Interviewer: The target is a macroglobulin domain-containing protein from a Verrucomicrobiota bacterium. The chosen site mixes acidic, basic and greasy side chains along the edge of a strand, so a binder has to match charge, bury oily surface and pair backbones all at once. How does a 73-residue minibinder manage that? These are the two chains.

The target: MVTQRGPTGDLLSRNSIELAKLPAPSQPKPELKKLEASVSTSSDGDPLEVVSADALQIVARWRGHGLRKNAKIRAVWIAQDTGVAPVNFKVDEATAVAPISNAFGKFTLSRPSDGWATGKYRVEFYVDNELTDTVDLTIIPSEPRARSQQDF

The starting binder: MKEFEELLKDYNVKAEVFEYPDGRINLIITVYSDKDLSEEEIEELFKKAEEIAEKYEFKGKKYPNIQINIFLN

Computed backbone of the complex, before any changes:
């Protein structure tokens, strides 16, 4: 997979094999107890535990210090209980391989055309396949109306 | 003003695009810095990278997922 779409026509992409690296080693990790992570509705917003189903996007941000070289970081979005998907349905995930010990990331999901299903969600963060942090989130109906706002 | 050209003056930047089977786009922008940055500088980098991501072709298509990574040496 390759793209060269950019505003200036430059080649802006490379091979996107998210795990080109690999396999892993079982090296001693640096002292990292967990990533610092939060969720909001804007890139620079304060952490939220509750968001409206009208939110145009949901942004997960994380940071890590003291990471092992080439540590693999995964953020996994889970619809924990929404009434319209199976419990703990995986919505999406993002991965990054940190080549050095200080890393910062944001993963933004845009609102689907059908809107967000209301309910409980979480984002799980993994470093080298070990769960290190979980951020919980509830999506609620945007406003009280005569019509039902449940799912879909 | 081109935010990508400005960013390249000071940083190595990689951009990758995946398209999901349903037509949505996952845009990945990775910025590498060879020096430490303050919290304010990191936030400014995120904003610049987000401006670049917003210029990719997502108008008239499903909204993209956007991933931005910043790595400090």

Designer: Everything here is computed, not measured: a model builds each complex, and the outcomes are predictions drawn from those models. In the starting model, binder strand 3 pairs its backbone with target residues Asn102 to Thr108. Binder helix 2 lays Ile42 and Phe46 on the target's Phe104, while Glu39, Glu43 and Glu50 face its Arg61, Arg63 and Lys106. Binder Asn65 reaches the target's Asp92. That starting design is the first reference.

Interviewer: Round one is Y20R, on binder strand 1. Tyr20 only grazes the target's Asp92. What does arginine do?

Designer: It comes out level with the reference, which stays. Arg20 forms a salt bridge with Asp92, as opposite charges should, and binder Asn65 gains a hydrogen bond to the Ser110 backbone. The binder also shifts its pose, which may offset those gains.

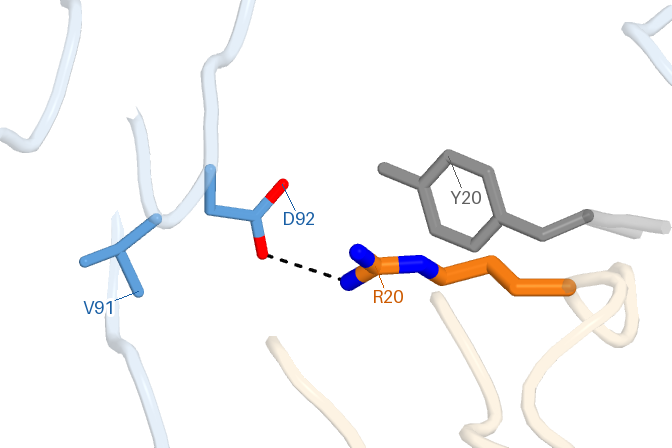
Close-up of Y20R, with the old side chain in gray, the new one in orange and target residues Val91 and Asp92 in blue. Throughout, dashed lines are the polar contacts of just the one model drawn; a bond that most other predictions lack is treated as absent in the text.

Interviewer: Next is R24N on strand 2, where Arg24 also sits at the margin of Asp92.

Designer: No real change by the score, so Arg24 stays. Asn24 hydrogen-bonds to Asp92 and to the Val91 backbone, and its neighbors Tyr20 and Asn26 pick up contacts around Glu93 and Ala94's side of the strand. A short polar side chain does fit here, but the added contacts bring no predicted gain, and the model doesn't show why.

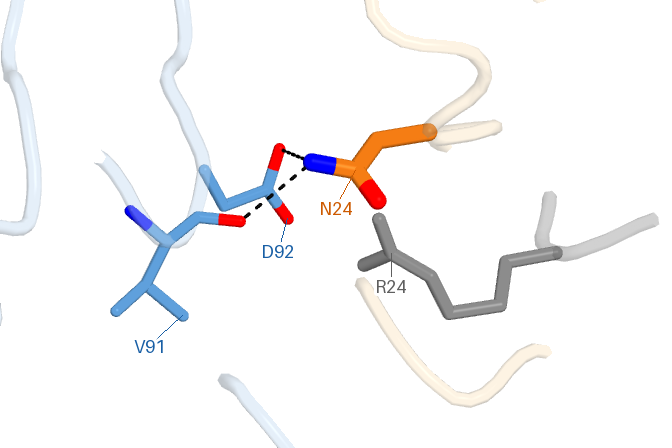
Close-up of R24N beside target residues Val91 and Asp92.

Interviewer: Then D36E, in the loop ahead of helix 2.

Designer: Predicted affinity holds steady, and the reference is kept. Neither Asp36 nor Glu36 has a steady contact with the target. The charge is the same and only the length differs, so a flat result is unsurprising.

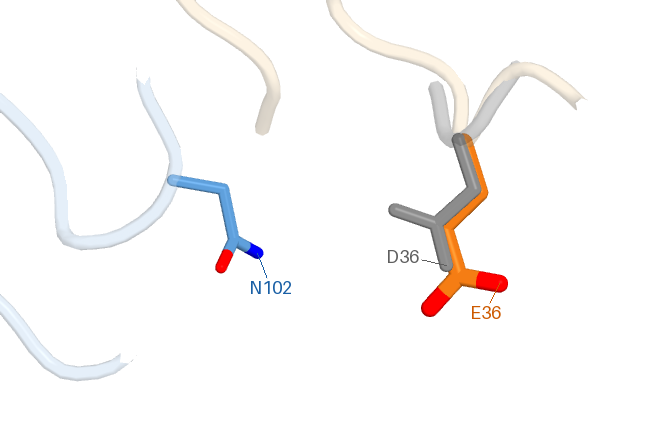
Close-up of D36E, with target residue Asn102 drawn.

Interviewer: Now three mutations together: E16T on strand 1, E43Q on helix 2 and N65M on strand 3.

Designer: The trio is inferior by the score and is dropped. Glu43 had salt bridges to the target's Arg61 and Lys106, and neutral Gln43 only grazes Lys106 and Ser43. Met65 still lies against Asp92, Ala94 and Leu109 but can't replace asparagine's hydrogen bond to Asp92. Residue 16 has no steady contact either way. Lost polar pairing is a plausible cause, though the round can't divide the blame.

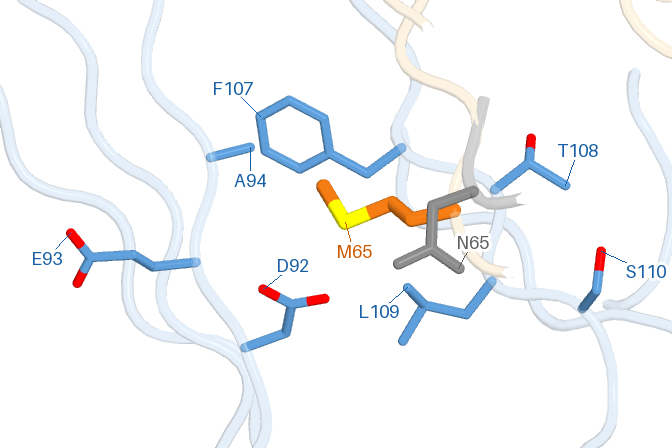
Close-up of N65M among target residues Asp92, Glu93, Ala94, Phe107, Thr108, Leu109 and Ser110.

Interviewer: What about F4N on helix 1 with N65D on strand 3?

Designer: This pair underperforms in silico, so the reference stands. Asp65 puts a negative charge close to the target's own Asp92, where Asn65 had made a hydrogen bond. It does bond to the Ser110 backbone, but the pose shifts and binder Glu43 loses Lys106. Repulsion at Asp92 is a likely contributor. Residue 4 has no steady target contact, yet its share can't be excluded.

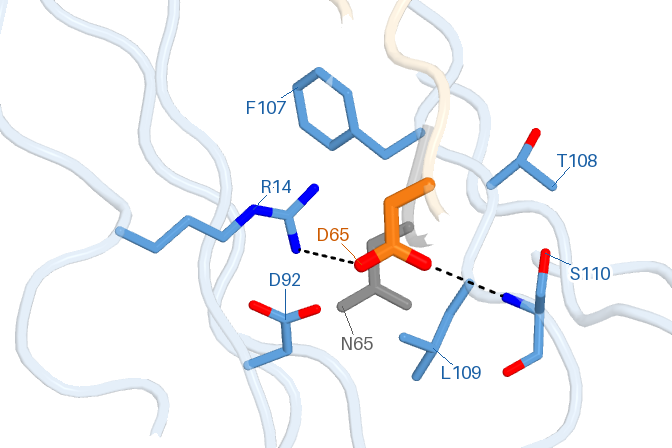
Close-up of N65D near target residues Arg14, Asp92, Phe107, Thr108, Leu109 and Ser110.

Interviewer: The following round combines V17T on strand 1 with I42L and F46M on helix 2.

Designer: Predicted affinity falls, and none of the three is kept. Leu42 still covers the target's Phe104. Met46 touches Phe104 and Lys106 but no longer Gly105, and binder Glu43 loses its salt bridge to Lys106 as the pose moves. Swapping an aromatic ring for a flexible chain may weaken the greasy contact, but the three mutations aren't separated.

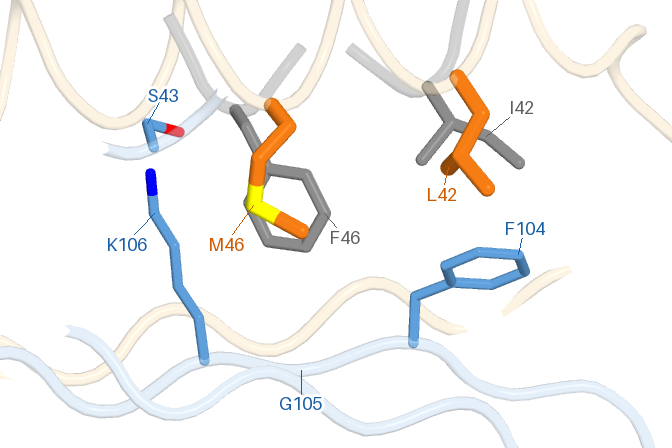
Close-up of I42L and F46M against target residues Ser43, Phe104, Gly105 and Lys106.

Interviewer: Next comes N26R on strand 2. Asn26 has no steady contact with the target.

Designer: It is superior by the score, and Arg26 joins the reference. It forms a salt bridge with the target's Asp92 and a hydrogen bond to the Glu93 backbone, while Tyr20 now rests on Asp92 too. Across the interface, Glu43 loses Lys106 and Lys47 loses Asp44. The likely reason for the net gain is a positive charge placed beside an acidic patch.

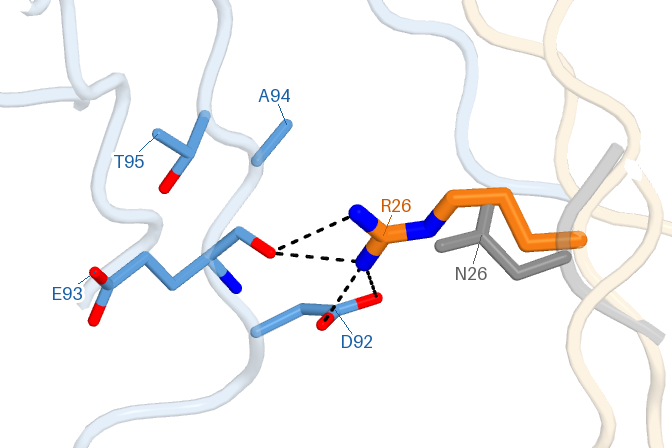
Close-up of N26R with target residues Asp92, Glu93, Ala94 and Thr95.

Interviewer: On that reference, three at once: E39D on helix 2, plus N65S and L72D on strand 3.

Designer: The set matches the reference without passing it, so nothing is carried over. Asp39 keeps the salt bridge to the target's Arg63. Ser65 gives up asparagine's hydrogen bonds to Asp92 and the Ser110 backbone. Asp72 trades contact with Phe104 for a hydrogen bond to Asn102, while its backbone stays paired there. Gains and losses may cancel, but the bundle can't show it.

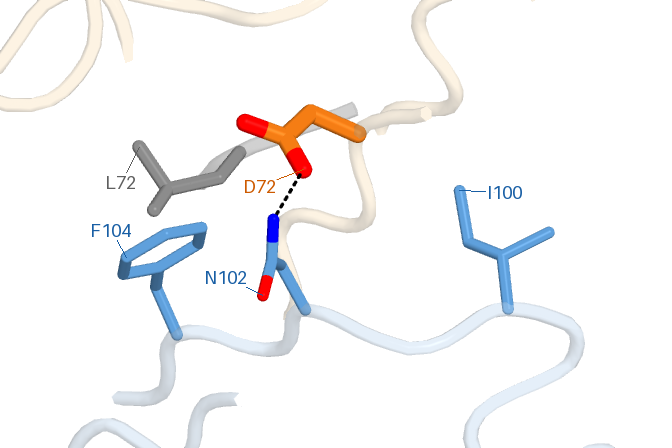
Close-up of L72D beside target residues Ile100, Asn102 and Phe104.

Interviewer: And E39D by itself?

Designer: Computed to be neutral, and Glu39 remains. The shorter acid still makes the salt bridge to the target's Arg63. With the charge pairing intact, the missing length seems to matter little.

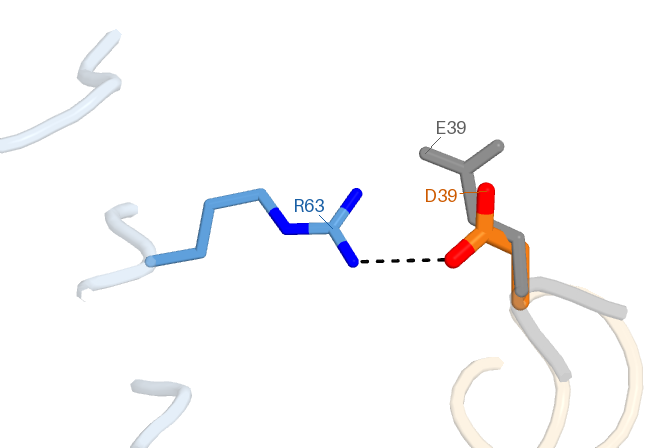
Close-up of E39D facing target residue Arg63.

Interviewer: Another trio: E50Q on helix 2, with N65Y and N69L on strand 3.

Designer: It is computed to be unfavorable, and the reference holds. Gln50 keeps a hydrogen bond to the target's Lys106 but loses the salt bridge, along with the bond to Ser43. Tyr65 lies on Phe107 and Leu109 without asparagine's hydrogen bonds, and Tyr20 lets go of Asp92. Leu69 gains contact with Ala96. The added greasy surface apparently doesn't repay the lost polar contacts, though no single mutation can be singled out.

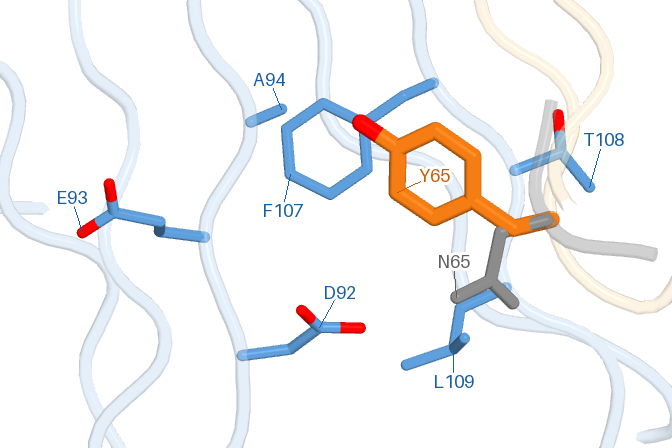
Close-up of N65Y among target residues Asp92, Glu93, Ala94, Phe107, Thr108 and Leu109.

Interviewer: Now R26E on strand 2, E43P on helix 2 and L72A on strand 3.

Designer: Predicted affinity falls by a large margin, and all three are rejected. Glu26 loses the salt bridge to the target's Asp92 and the bond at Glu93. Pro43 loses the salt bridge to Arg61. Ala72 keeps its backbone pairing with Asn102 but not the side-chain contact with Phe104. Reversing the charge beside Asp92 is an obvious suspect, and proline is also a poor fit inside a helix, but the round doesn't rank them.

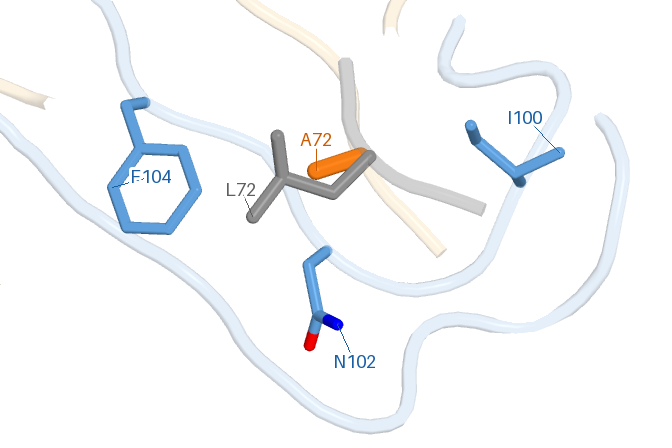
Close-up of L72A near target residues Ile100, Asn102 and Phe104.

Interviewer: The next pair is N12D on strand 1 and Y32T on strand 2. Tyr32 lies against the target's Pro99.

Designer: The pair outperforms the reference in silico, and both mutations are carried forward. The contacts don't explain it. Thr32 only brushes Ile100, Asp12 has no steady target contact, and the one addition is a hydrogen bond from the backbone of binder Leu72 to Asn102. The tyrosine's contact with Pro99 is evidently dispensable in this pairing, but which mutation helps stays open.

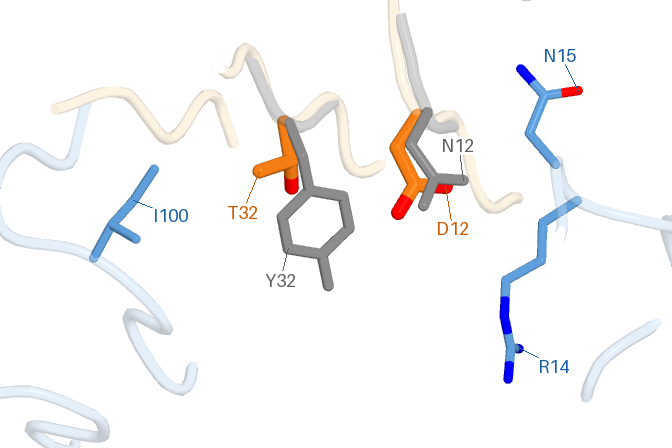
Close-up of N12D and Y32T, with target residues Arg14, Asn15 and Ile100.

Interviewer: Then I66A, in the middle of strand 3.

Designer: The score barely registers it, so Ile66 stays. Its recorded contact is backbone pairing with the target's Thr108, and alanine keeps that. Elsewhere, Glu43 regains Lys106 while Leu72 loses some of its hold on Asn102. The simplest reading is that the backbone, not the side chain, does the work at this position.

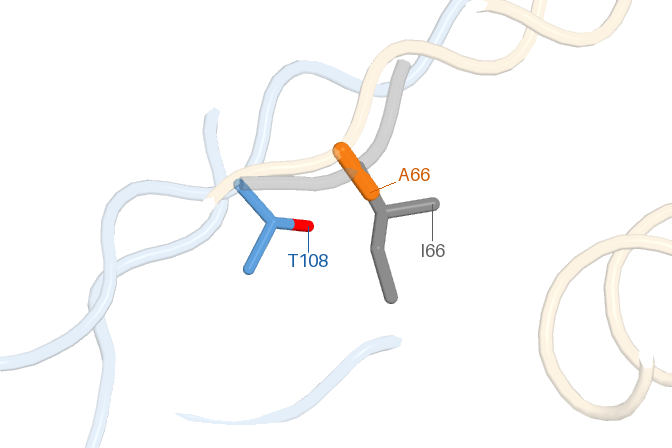
Close-up of I66A at target residue Thr108.

Interviewer: Three more: F18I on strand 1, T32Y on strand 2 and L72D on strand 3.

Designer: The combination is inferior by the score, so Phe18, Thr32 and Leu72 remain. Tyr32 settles back onto the target's Pro99, and Asp72 hydrogen-bonds to Asn102. However, the pose shifts, and residue 72 loses its backbone pairing with Asn102. That loss may weigh against the set, but the mutations can't be judged one by one.

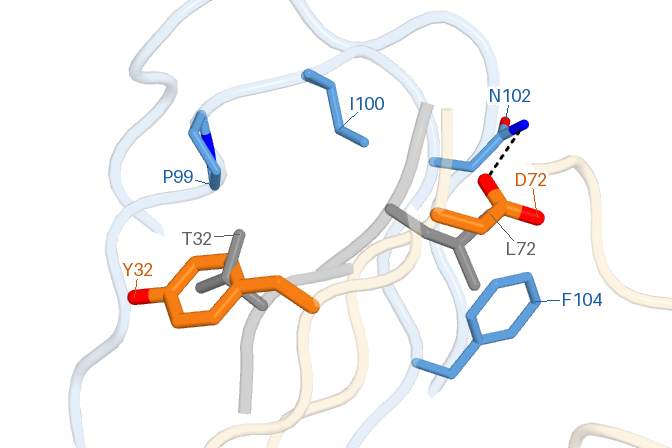
Close-up of T32Y and L72D near target residues Pro99, Ile100, Asn102 and Phe104.

Interviewer: What happens with I42F alone, on helix 2 over the target's Phe104?

Designer: It underperforms in silico, and Ile42 is retained. Phe42 still covers Phe104, so greasy contact as such isn't missing. Binder Leu72 loses part of its contact with Asn102. The larger ring may crowd a space that isoleucine fills well.

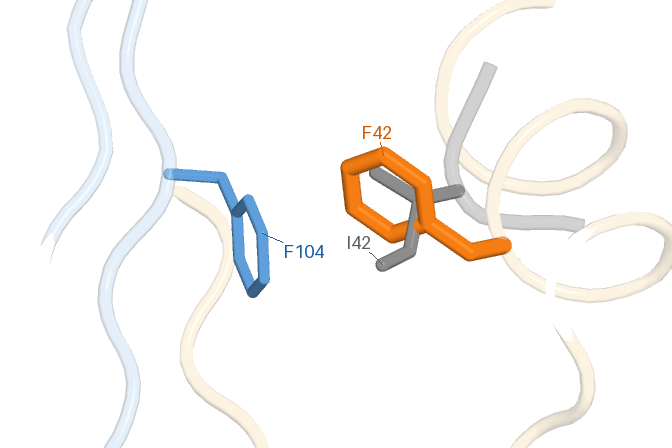
Close-up of I42F against target residue Phe104.

Interviewer: Now P64D in the loop before strand 3, with I66L and L72D on the strand itself.

Designer: Predicted affinity rises, and all three enter the reference. Asp72 hydrogen-bonds to the target's Asn102 and this time keeps its backbone pairing there. Residue 64 gains a hydrogen bond to Ser110 through its backbone, and Leu66 keeps its pairing with Thr108. Phe46 and Ile70 also gain contacts, on Arg61 and Phe104. A polar side chain facing Asn102 is a reasonable part of the explanation, but the credit belongs to the set.

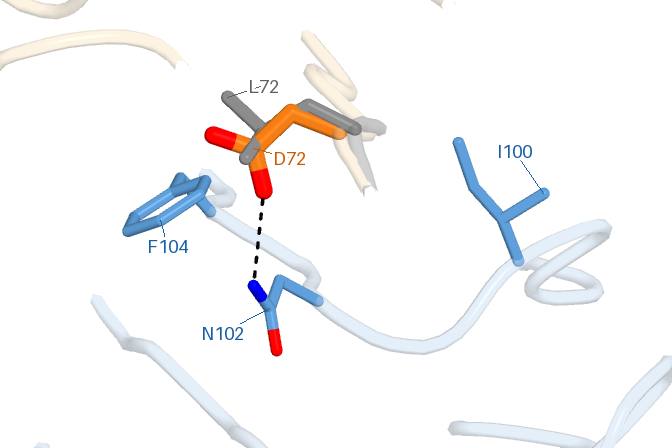
Close-up of L72D with target residues Ile100, Asn102 and Phe104.

Interviewer: With that as the reference, V31I on strand 2 and N65S on strand 3?

Designer: They land on par with it, and neither is adopted. Ser65 loses the hydrogen bonds to the target's Asp92 and the Ser110 backbone but touches Phe107 and Leu109, while Asp64 pairs backbone to backbone with Ser110. That new pairing may compensate. Residue 31 has no steady target contact in either form.

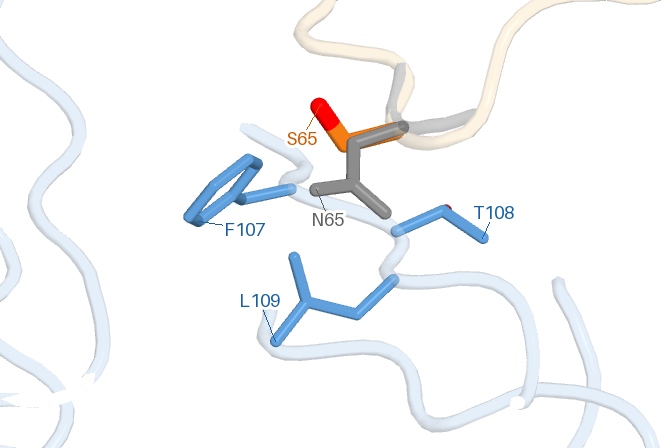
Close-up of N65S beside target residues Phe107, Thr108 and Leu109.

Interviewer: E43D on helix 2?

Designer: Again there is no meaningful shift, and Glu43 stays. The shorter Asp43 loses the salt bridge to the target's Arg61, but it also escapes the like charge of Asp44. Those two effects may roughly balance.

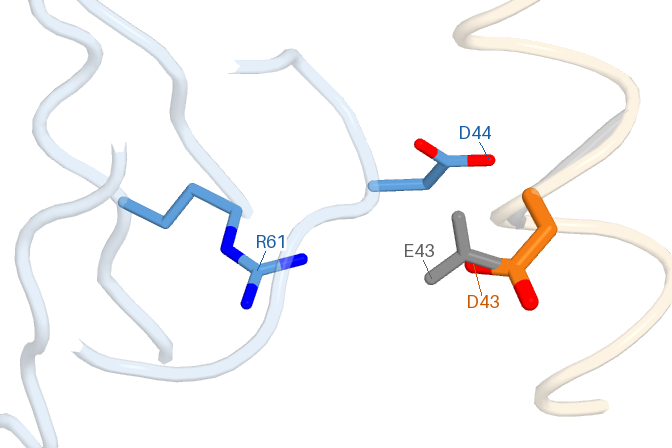
Close-up of E43D between target residues Asp44 and Arg61.

Interviewer: And N65S on its own?

Designer: Computed to be equivalent, so Asn65 is kept. Ser65 gives up the hydrogen bonds to Asp92 and the Ser110 backbone and rests on Phe107, while Asp64 again pairs backbone to backbone with Ser110. As before, that pairing may cover the loss.

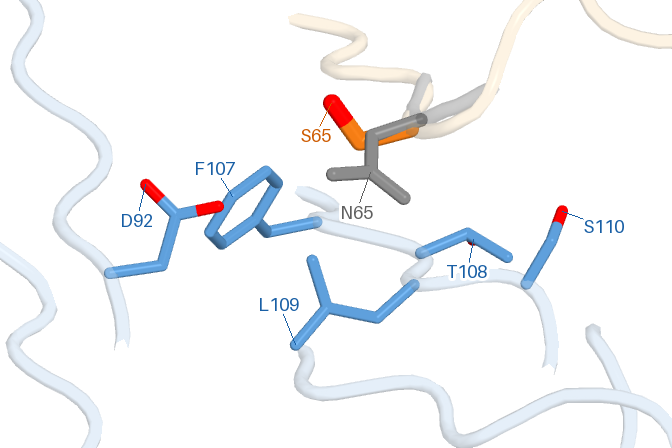
Close-up of N65S among target residues Asp92, Phe107, Thr108, Leu109 and Ser110.

Interviewer: Which design is the overall best, then?

Designer: The reference carrying N26R, N12D, Y32T, P64D, I66L and L72D. It is computed to be far superior to the starting design, with a confidently modeled interface.

The final binder: MKEFEELLKDYDVKAEVFEYPDGRIRLIITVTSDKDLSEEEIEELFKKAEEIAEKYEFKGKKYDNLQINIFDN

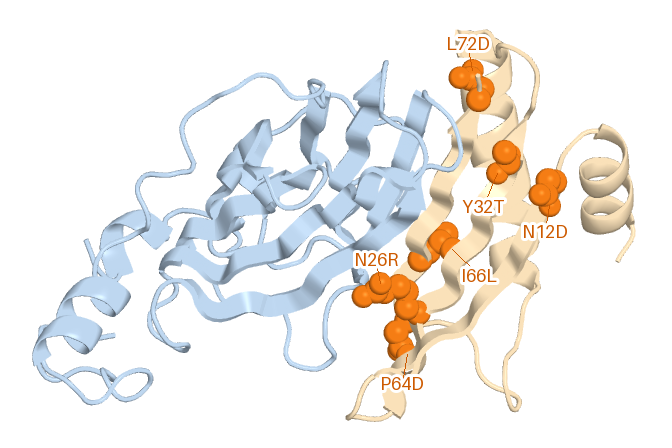
The whole final complex, with the target in pale blue, the binder in pale orange and the side chains that differ from the start as orange spheres.

Interviewer: So what does this target want from a binder?

Designer: The predictions favor a strand that pairs with target residues 102 to 108, flanked by charges that complement the target's. The clearest single lesson is at position 26, where arginine answers Asp92 and reaches the Glu93 backbone. On helix 2, the target's Phe104 favors isoleucine at 42. Phenylalanine there scores worse alone, and leucine appears only in a losing set. Keeping Phe46 is prudent, since methionine was tried only in that same set.

Acids at 39, 43 and 50 suit the target's basic residues. Aspartate does as well as glutamate at 39 and 43, whereas neutral replacements at 43 and 50 appear only in losing combinations. At 65, asparagine and serine score alike, so its hydrogen bonds look replaceable. Methionine, aspartate and tyrosine there all sit in weaker sets. At 66, backbone pairing seems to matter more than side-chain size.

Position 72 needs more caution. Aspartate can bond to Asn102, but its sets finish level, worse and better, so its value seems to depend on its partners and on keeping the backbone paired. Threonine at 32 belongs to a winning pair, and the return to tyrosine belongs to a losing set, which is suggestive but not proof.

What to avoid, on these predictions, is negative charge beside Asp92, bulk added over Phe104, and greasy contact bought by giving up polar partners.